The target is the addiction module antidote protein from Bacteria.

Target sequence: MSKKVKAAASWNMQERLYEDLRDPSYAAAYVNDALLEGDEVVFKTAVADVIRARGVGKVAEAAGINRVTIFKTLKPETRTSFTTYHSLLTACGIDFATRPMKPRPRSRSAHK

The starting binder is an antibody Fv, its heavy chain marked H: and its light chain L:, with each chain numbered sequentially from its first residue: VH: EVQLVESGGGLIQPGGSLRLSCAASGLYLEIYHMSWVRQAPGKGLEWVSVLSSDGKTNYAGSVKGRFTISRDNSKNTLYLQMNSLRAEDTAVYYCARLNLFVGLSVWGQGTTVTVSS VL: DIQMTQSPSSLSASVGDRVTITCRASQSKFYILNWYQQKPGKAPKLLIYAADKLYSGVPSRFSGSGSGTDFTLTISSLQPEDFATYYCQQGPGLKGITFGPGTKVDIK

In silico complex, binder last:
């Protein structure tokens, strides 16, 4: 089959994700889950997905960052400041918040 | 290290009730989405229910209205309350951590529920 | 509801063989396609997420591919520990999950 048909199928899969990510609660959970993996590349991928779902142009306007800079910033190899992530996520309607850790359930120590 | 341990399975008659528990160690249940997945003898995997970290729930159509997923954060334990049990509910029940980015990444060992006259 | 099929339902193969398992969804559009391995008496293990991404700790002989409604899990050189049942899965998780019926890989 043609290259065009394969590209359309791939786009349809991503569009399904983007439909869900347009729900703010789902988008926040998705970004949080990526953050919990502890890998910046994973986190960037999730942020990029949310930005694409919302619309790169809309996010660019809301964040005050041009479109080209957004794409550069989200490349895996680019160093990205916390301020930039905060601006991009805020533009997507996602808050950053912290909470105290609860005491962990204890692991049994080896004792023999 | 990270461990999910299910319990509460057993033999029950049709129409009965049973509560499954999933005790977590090495992770805080409340920061993750959690899911129950079951497997009938000799059959494939079937999703049962999910509890999101913010407390929202969803159920497979086959169990909706009969099963209730919940958690107790102080005990770091997930529950599945199963009411109006049927023979087709006979399965091994697994709890699993759901991550929306990677999937069902951590699984318990399972607990067996047998619904039989 | 989305229906999933897997092909073949079972296969026999030798150590060193290239093994290919196919998963098909009844609807043309979904964005999460994962693969799990399950050995007898044990819980499933996540192998592949997002159709083609290898989960942490999974050997590189496993790979995923596909788009649209057709997806493939490949084991490039089957090892003794790879005899298991393999399940595909789709769905966003919070809105529901669908598993394929499984493909059993047996020793020849």
């Amino acid at each position: 089959m043609s290259k065009k048909v394969k590209a359309a199928a791939s786009w349809n899969m991503q569009e399904r994700l983007y439909e869900d990510l347009r729900d703010p609660s789902y988008a926040a959970a998705y970004v949080n889950d990526a953050l919990l993996e502890g890998d910046e590349v994973v986190f960037k991928t999730a942020v990029a997905d949310v930005i694409r779902a919302r619309g790169v142009g809309k996010v660019a306007e809301a964040a005050g960052i041009n479109r080209v800079t957004i794409f550069k910033t989200l490349k895996p190899e680019t160093r990205t400041s916390f301020t930039t992530y905060h601006s991009l996520l805020t533009a997507c309607g996602i808050d950053f918040a912290t909470r105290p850790m609860k005491p962990r359930p204890r692991s049994r120590s080896a004792h023999k | 290290e990270v461990q999910l341990v299910e319990s509460g399975g057993g033999l029950i008659q049709p129409g009965g009730s049973l509560r499954l528990s999933c005790a977590a160690s090495g992770l805080y249940l409340e920061i993750y989405h959690m899911s129950w997945v079951r497997q009938a003898p000799g059959k494939g995997l079937e999703w049962v229910s999910v509890l999101s970290s913010d407390g929202k729930t969803n159920y497979a159509g086959s169990v909706k209205g009969r099963f209730t997923i919940s958690r107790d954060n102080s005990k770091n334990t997930l529950y599945l309350q199963m009411n109006s049990l049927r023979a087709e509910d006979t399965a091994v029940y697994y709890c699993a951590r759901l991550n929306l980015f990677v999937g069902l990444s951590v699984w318990g060992q399972g607990t067996t529920v047998t619904v039989s006259s | 509801d989305i229906q999933m099929t897997q092909s073949p339902s079972s296969l026999s193969a030798s150590v060193g063989d290239r093994v290919t398992i196919t998963c098909r969804a009844s609807q043309s559009k979904f964005y999460i396609l994962n693969w799990y391995q399950q050995k007898p008496g044990k819980a499933p293990k996540l192998l592949i997420y997002a159709a083609d991404k290898l989960y942490s700790g999974v050997p590189s002989r496993f790979s995923g591919s596909g788009s649209g409604t057709d997806f493939t899990l490949t084991i490039s050189s089957l090892q003794p520990e790879d005899f298991a049942t393999y399940y595909c899965q789709q769905g966003p998780g919070l809105k529901g999950i669908t598993f394929g019926p499984g493909t059993k890989v047996d020793i020849k």

Every statement here about structure or binding comes from computed models, not from measurement.

## Variant 1: H:p.Phe101Leu

H:Phe101 sits in CDR-H3. In the starting design its aromatic ring packs against target Tyr30, Ala34, Val42, Thr45 and Ala46, a largely nonpolar patch on the target's helices. The substitution keeps the side chain hydrophobic but replaces the flat ring with a smaller, branched aliphatic group.

Under H:p.Phe101Leu, affinity for the target is predicted to go up. H:Leu101 keeps its contacts with target Tyr30, Val42, Thr45 and Ala46 and gives up only Ala34, while the neighboring H:Val102 now also packs against target Val42. A likely reason is that a compact aliphatic side chain suits this patch of small residues better than a bulky ring does. The substitution is carried forward, and the variant becomes the baseline.

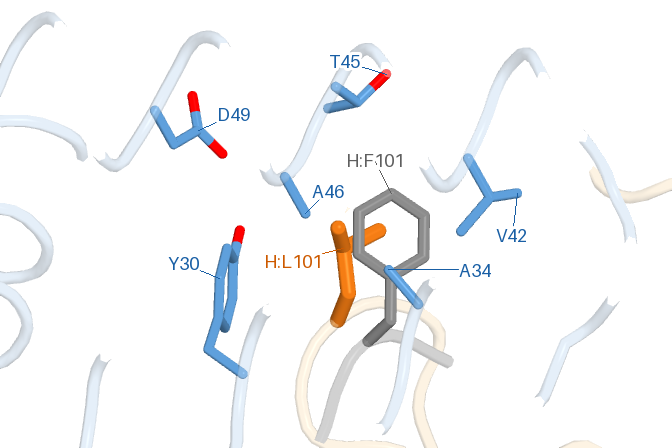
H:p.Phe101Leu beside target Tyr30, Ala34, Val42, Thr45 and Ala46, with the old side chain in gray, the new one in orange and the target's residues in blue. The close-ups each come from a single predicted structure, whose polar contacts are dashed; the discussion ignores those that don't recur across predictions.

## Variant 2: H:p.Leu100Tyr

H:Leu100, also in CDR-H3, packs against target Tyr26, Ala29, Tyr30 and Asp33, and its backbone hydrogen-bonds to target Asp33. The substitution brings in a larger, aromatic side chain with a polar hydroxyl group.

The interaction between the target and the H:p.Leu100Tyr variant is predicted to suffer. The backbone hydrogen bond survives, as does packing against target Tyr26, Ala29 and Tyr30, but the side chain no longer packs against Asp33. Since most contacts persist, the loss probably reflects the poor fit of a bulkier, more polar group in a space that leucine fills well. The baseline keeps H:Leu100.

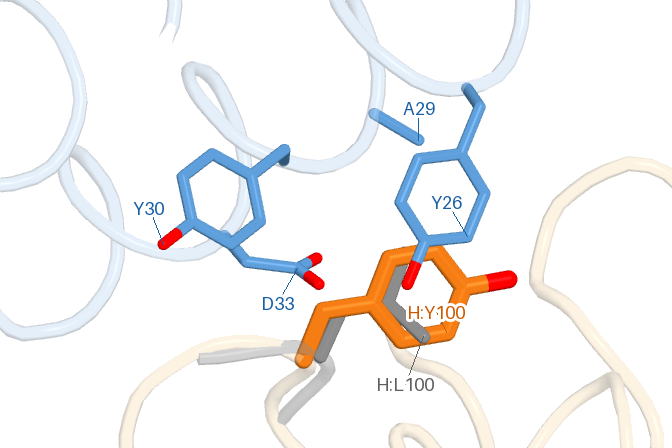
H:p.Leu100Tyr beside target Tyr26, Ala29, Tyr30 and Asp33.

## Variant 3: H:p.Leu100Ala

The same position now changes in the other direction. H:Leu100 makes the contacts just described, with target Tyr26, Ala29, Tyr30 and Asp33. Alanine is still nonpolar but retains only a single methyl group beyond the backbone.

For the H:p.Leu100Ala variant, binding to the target probably deteriorates, according to the prediction. Only the packing against target Tyr30 remains, and the backbone hydrogen bond to Asp33 is gone. The whole modelled pose shifts, and the backbone of framework residue H:Asn73 picks up a hydrogen bond to target Lys102. The simplest inference is that alanine buries too little hydrophobic surface to hold the loop in place. H:Leu100 stays in the baseline.

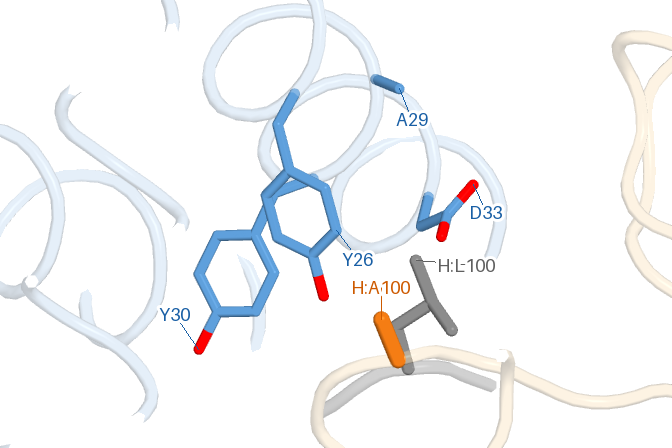
H:p.Leu100Ala beside target Tyr26, Ala29, Tyr30 and Asp33.

## Variant 4: L:p.Tyr49Leu

L:Tyr49 is a light-chain framework residue whose ring packs against target Val42, close to the patch occupied by H:Leu101. Leucine offers a smaller hydrophobic side chain without the ring or the hydroxyl group.

Under L:p.Tyr49Leu, affinity for the target is predicted to go down. L:Leu49 makes no lasting contact with the target, and the pose shifts. The effects reach the heavy chain: H:Arg97 loses its salt bridge with target Glu37, H:Leu101 exchanges Thr45 for Ala34, and H:Val102 leaves Val42. L:Leu94 gains packing against target Tyr26. The shorter side chain probably cannot reach Val42 as tyrosine does, though the shift makes it hard to say which loss matters most. The baseline is unchanged.

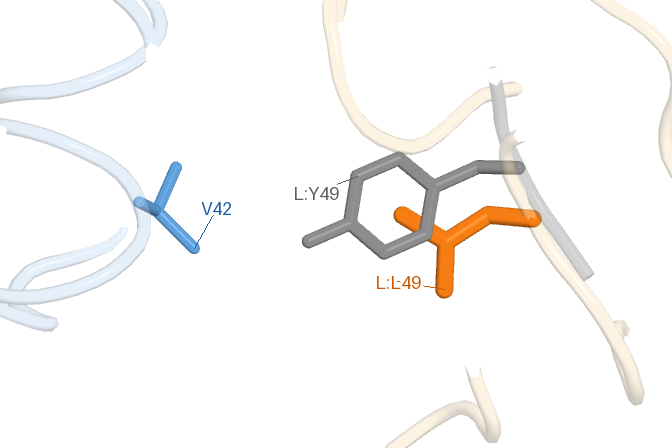
L:p.Tyr49Leu beside target Val42.

## Variant 5: H:p.His33Arg

H:His33 lies in CDR-H1 and hydrogen-bonds to target Asp33, the acidic residue that H:Leu100 also contacts. Arginine is longer and carries a full positive charge, whereas histidine is often neutral near physiological pH.

The interaction between the target and the H:p.His33Arg variant is predicted to benefit. H:Arg33 packs against target Asp33 and forms a salt bridge with it. In the light chain, the backbone of L:Lys29 gains a hydrogen bond to target Arg16, and L:Leu94 packs against target Tyr26. The gain is plausibly due to the firm pairing of opposite charges at Asp33. H:Arg33 joins H:Leu101 in the new baseline.

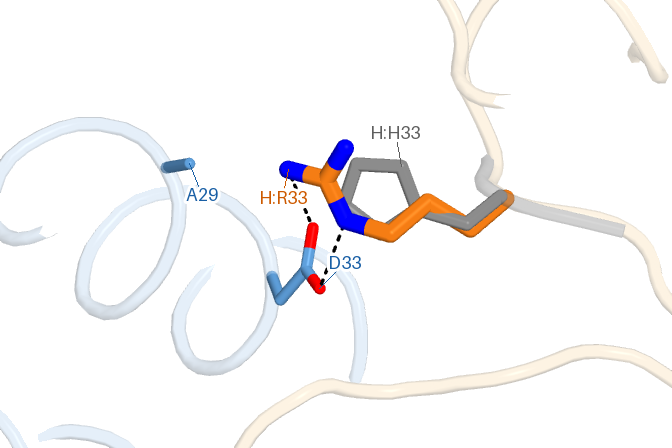
H:p.His33Arg beside target Ala29 and Asp33.

## Variant 6: L:p.Pro92Ala

L:Pro92 is in CDR-L3, where it makes only marginal contact with target Tyr26. Alanine removes the proline ring and leaves a small nonpolar side chain.

For the L:p.Pro92Ala variant, binding to the target probably persists unchanged, as far as the prediction can tell. L:Ala92 grazes target Tyr26 much as proline did, and the backbone hydrogen bond from L:Lys29 to target Arg16 disappears. With so little contact at stake before or after, a near-neutral result is unsurprising. The baseline retains L:Pro92.

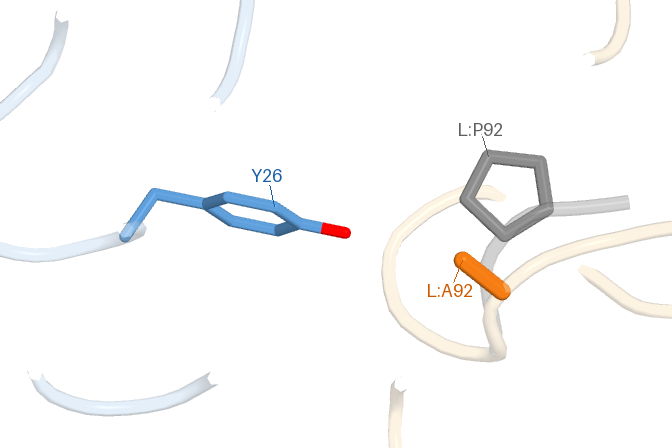
L:p.Pro92Ala beside target Tyr26.

## Variant 7: L:p.Tyr31Met

L:Tyr31, in CDR-L1, is well connected. It packs against target Met13, Arg16, Leu17 and Asp20 and hydrogen-bonds to target Asp20 and Tyr26. Methionine is flexible and hydrophobic, with no hydroxyl group to replace those hydrogen bonds.

Under L:p.Tyr31Met, affinity for the target is predicted to hold steady. This happens even though the contacts thin out drastically, leaving L:Met31 with no more than a light touch on target Met13. The modelled contacts do not explain why so large a loss costs so little. The substitution is not carried forward.

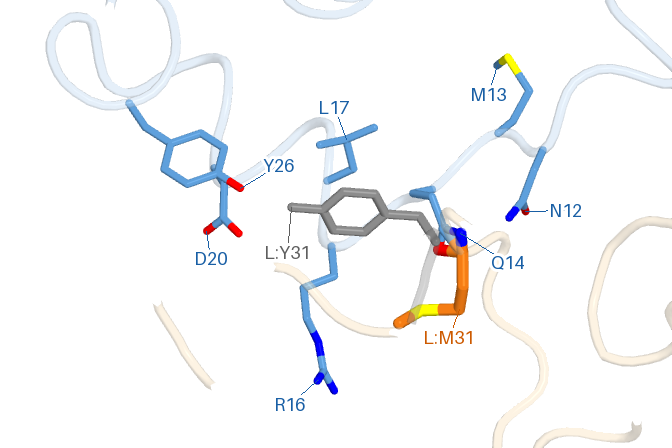
L:p.Tyr31Met beside target Met13, Arg16, Leu17, Asp20 and Tyr26.

## Variant 8: H:p.Asn99Leu

H:Asn99 is the polar member of the CDR-H3 tip. Its side chain hydrogen-bonds to the backbone of target Asp33 and to target Glu37, and it also packs against Asp33. Leucine is of similar size but cannot form side-chain hydrogen bonds.

The interaction between the target and the H:p.Asn99Leu variant is predicted to suffer. H:Leu99 still packs against target Asp33 and now against Glu37 as well, but both hydrogen bonds are lost. The likely explanation is polarity: a greasy side chain is a poor partner for two acidic residues. H:Asn99 remains in the baseline.

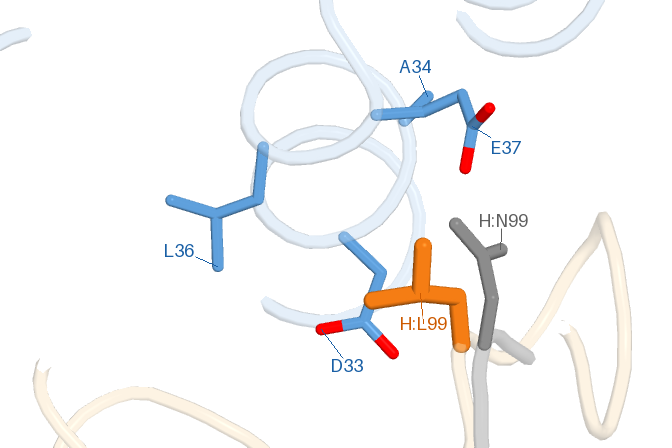
H:p.Asn99Leu beside target Asp33, Ala34, Leu36 and Glu37.

## Variant 9: H:p.Ser105Arg

H:Ser105, toward the end of CDR-H3, is small and polar and makes only slight contact with target Glu37. Arginine adds length and a positive charge opposite that acidic residue.

For the H:p.Ser105Arg variant, binding to the target probably persists unchanged in the prediction. The expected contacts do form, as H:Arg105 packs against target Glu37 and makes a salt bridge with it. One possible reason they add so little is that Glu37 already has a positively charged partner in H:Arg97, so a second is largely redundant. H:Ser105 stays.

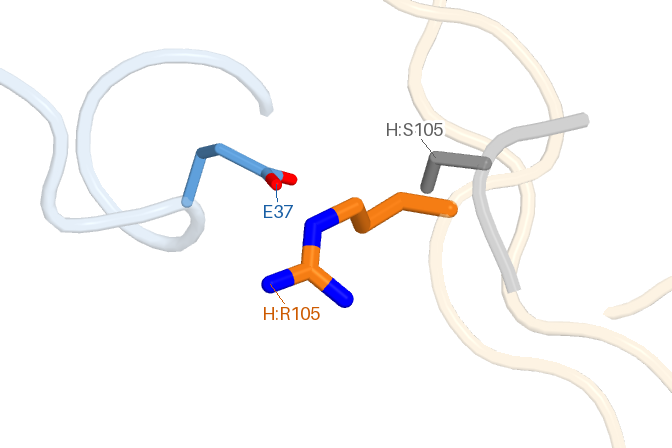
H:p.Ser105Arg beside target Glu37.

## Variant 10: H:p.Leu98Phe

H:Leu98 is in CDR-H3 but sits at the margin of the interface, only just reaching target Asp33. Phenylalanine enlarges the side chain and makes it aromatic while keeping it nonpolar.

Under H:p.Leu98Phe, affinity for the target is predicted to hold steady. H:Phe98 has the same faint contact with target Asp33, and elsewhere L:Leu94 stops packing against target Tyr26. The added bulk appears to find nothing on the target to work against. The baseline is unchanged.

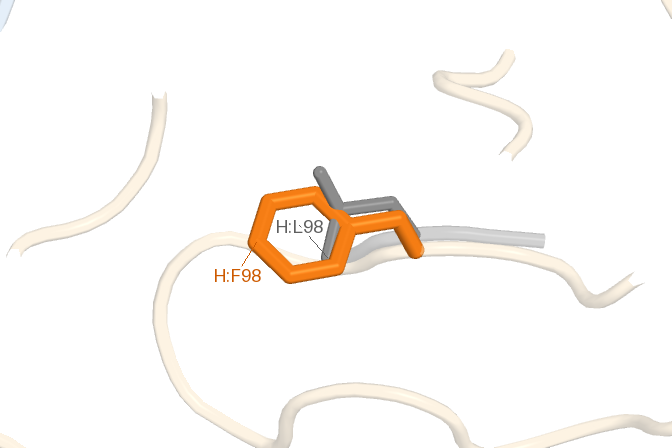
H:p.Leu98Phe, with no target residue close enough to be drawn.

## Variant 11: H:p.Tyr32Arg

H:Tyr32, in CDR-H1, packs its ring against target Leu36. Arginine replaces the ring with a long, flexible and positively charged side chain.

The interaction between the target and the H:p.Tyr32Arg variant is predicted to be unaffected. H:Arg32 also packs against target Leu36, and no new charge pairing appears. The hydrocarbon part of arginine can probably cover a leucine about as well as the tyrosine ring does. H:Tyr32 is retained.

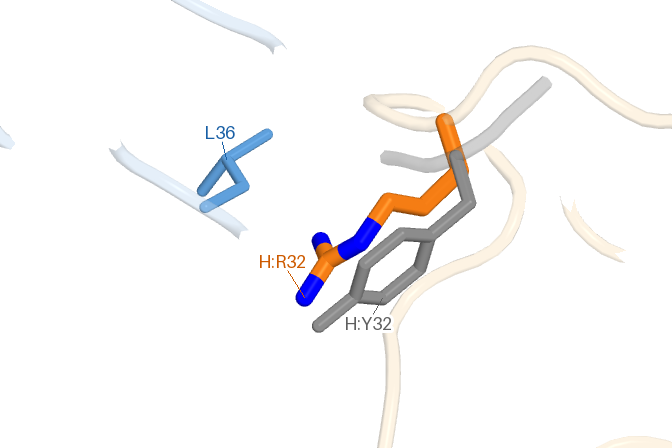
H:p.Tyr32Arg beside target Leu36.

## Variant 12: L:p.Leu94Ile

L:Leu94, in CDR-L3, packs against target Tyr26. Isoleucine has the same number of atoms and the same hydrophobic character, with its branch closer to the backbone.

For the L:p.Leu94Ile variant, binding to the target probably persists unchanged, by the model's estimate. L:Ile94 maintains the packing against target Tyr26, and at the other end of the interface H:Tyr28 gains contact with target Met101. The two side chains are so alike that they seem interchangeable here. L:Leu94 stays in the baseline.

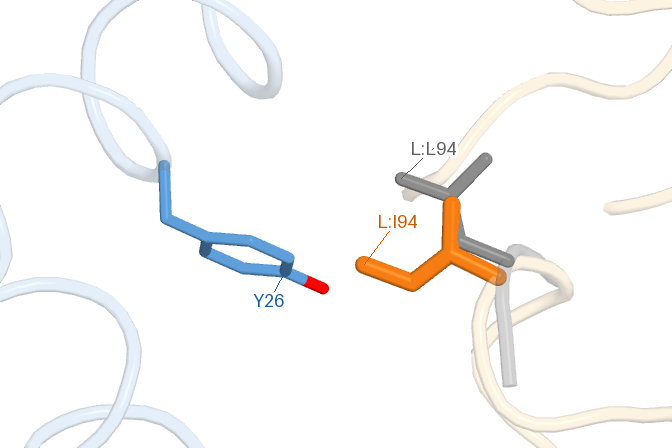
L:p.Leu94Ile beside target Tyr26.

## Variant 13: H:p.Ile31Val

H:Ile31, in CDR-H1, packs against target Leu36 and Arg99, bridging a helix and the target's C-terminal loop. Valine is one carbon shorter and similar in shape.

Under H:p.Ile31Val, affinity for the target is predicted to hold steady. H:Val31 packs against the same two target residues, Leu36 and Arg99. Losing one carbon evidently leaves enough nonpolar surface for both. The baseline keeps H:Ile31.

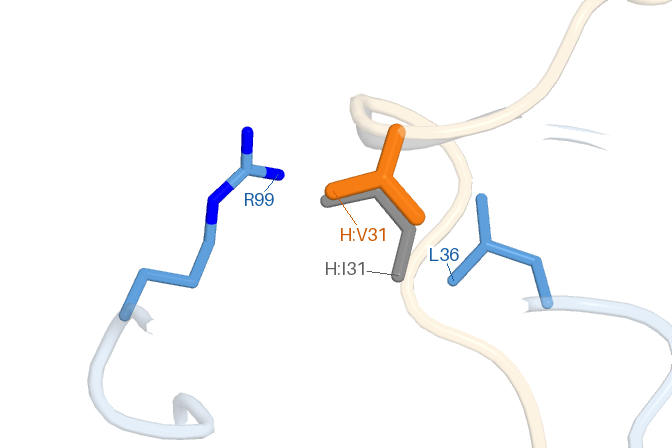
H:p.Ile31Val beside target Leu36 and Arg99.

## Variant 14: L:p.Tyr31Ile

This variant returns to L:Tyr31, with its packing against target Met13, Arg16, Leu17 and Asp20 and its hydrogen bonds to Asp20 and Tyr26. Isoleucine is shorter and branched, and it too lacks a hydroxyl group.

The interaction between the target and the L:p.Tyr31Ile variant is predicted to be unaffected. L:Ile31 packs only against target Arg16, while H:Tyr28 gains packing against target Met101. As with methionine, many contacts vanish without a matching penalty, and the models offer no clear reason. L:Tyr31 is kept.

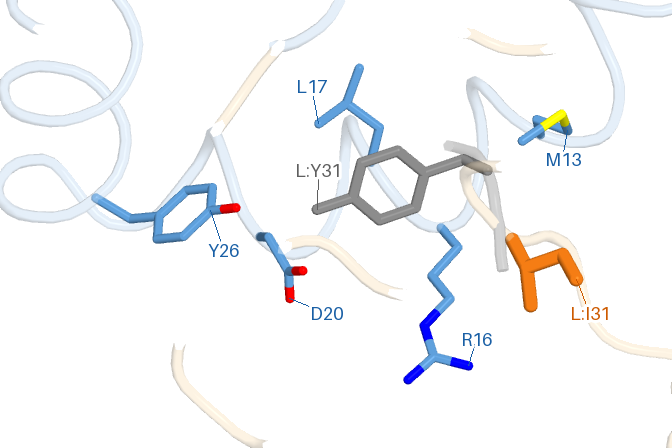
L:p.Tyr31Ile beside target Met13, Arg16, Leu17, Asp20 and Tyr26.

## Variant 15: H:p.Ser105Lys

H:Ser105 again starts from its slight contact with target Glu37. Lysine, like arginine, is long and positively charged, but its charge is concentrated on a single amino group.

For the H:p.Ser105Lys variant, binding to the target probably persists unchanged, the prediction suggests. H:Lys105 packs against target Glu37 and forms a salt bridge. L:Ile32 gains packing against target Leu17 and Tyr30, while H:Leu101 loses Val42. The result matches that of arginine, and the same inference fits: Glu37 is already paired with H:Arg97. H:Ser105 remains.

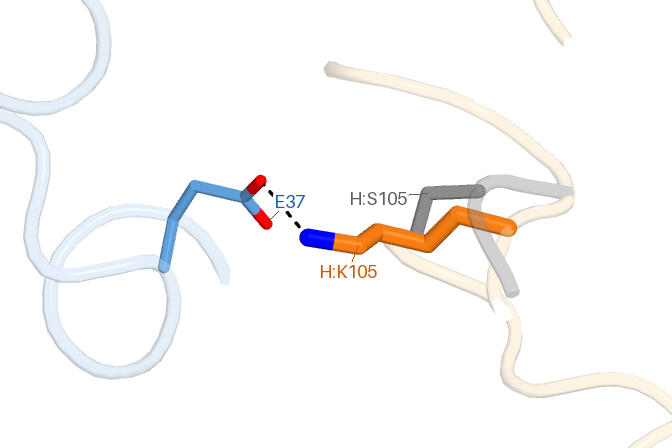
H:p.Ser105Lys beside target Glu37.

## Variant 16: L:p.Pro92Arg

L:Pro92 returns with its marginal contact to target Tyr26. Arginine replaces the compact ring with a long, positively charged side chain, in a region where the target presents acidic Glu19 and Asp20 alongside basic Arg16.

Under L:p.Pro92Arg, affinity for the target is predicted to go up. L:Arg92 forms salt bridges with target Glu19 and Asp20 and packs against Arg16. In exchange, the backbone hydrogen bond from L:Lys29 to target Arg16 and the packing of L:Leu94 against Tyr26 are lost. The new charge pairing probably outweighs both, and the neutral result with alanine suggests that removing proline is not enough by itself. The substitution is carried forward.

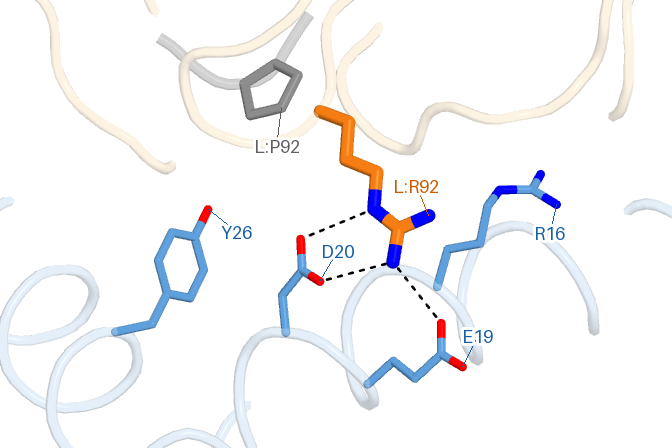
L:p.Pro92Arg beside target Arg16, Glu19, Asp20 and Tyr26.

## The final design

The best design overall is the last variant, which carries H:p.Phe101Leu/H:p.His33Arg/L:p.Pro92Arg: VH: EVQLVESGGGLIQPGGSLRLSCAASGLYLEIYRMSWVRQAPGKGLEWVSVLSSDGKTNYAGSVKGRFTISRDNSKNTLYLQMNSLRAEDTAVYYCARLNLLVGLSVWGQGTTVTVSS VL: DIQMTQSPSSLSASVGDRVTITCRASQSKFYILNWYQQKPGKAPKLLIYAADKLYSGVPSRFSGSGSGTDFTLTISSLQPEDFATYYCQQGRGLKGITFGPGTKVDIK

It is predicted to bind far better than the starting design, and the model is confident in its interface.

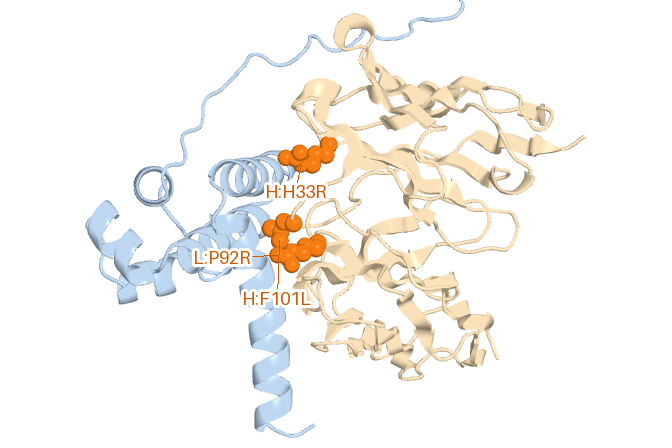
The whole final complex, with the target in pale blue, the binder in pale orange, and the side chains at H:33, H:101 and L:92 as orange spheres.

## What this target wants from a binder

The predictions favor a CDR-H3 loop with a hydrophobic tip and a polar shoulder. Position H:100 calls for leucine, which packs among target Tyr26, Ala29, Tyr30 and Asp33; both the larger tyrosine and the smaller alanine are predicted to weaken binding. Position H:101 favors leucine over phenylalanine against Tyr30, Val42, Thr45 and Ala46. Beside them, H:99 needs a side chain that can hydrogen-bond, as asparagine does with Asp33 and Glu37, and leucine is best avoided there.

Around that core, the predictions favor positive charge where an acidic target residue lacks a strong partner. Arginine at H:33 answers Asp33, and arginine at L:92 answers Glu19 and Asp20. Charge alone is no guarantee: at H:105, both arginine and lysine reach Glu37 without any predicted gain, perhaps because H:Arg97 is already there.

Tyrosine at L:49 is worth preserving, since leucine there disturbs the modelled pose. Other positions look tolerant of the changes tried, namely H:31, H:32, H:98 and L:94. So does L:31, despite its many contacts, a reminder that a long list of contacts does not by itself show that a residue matters.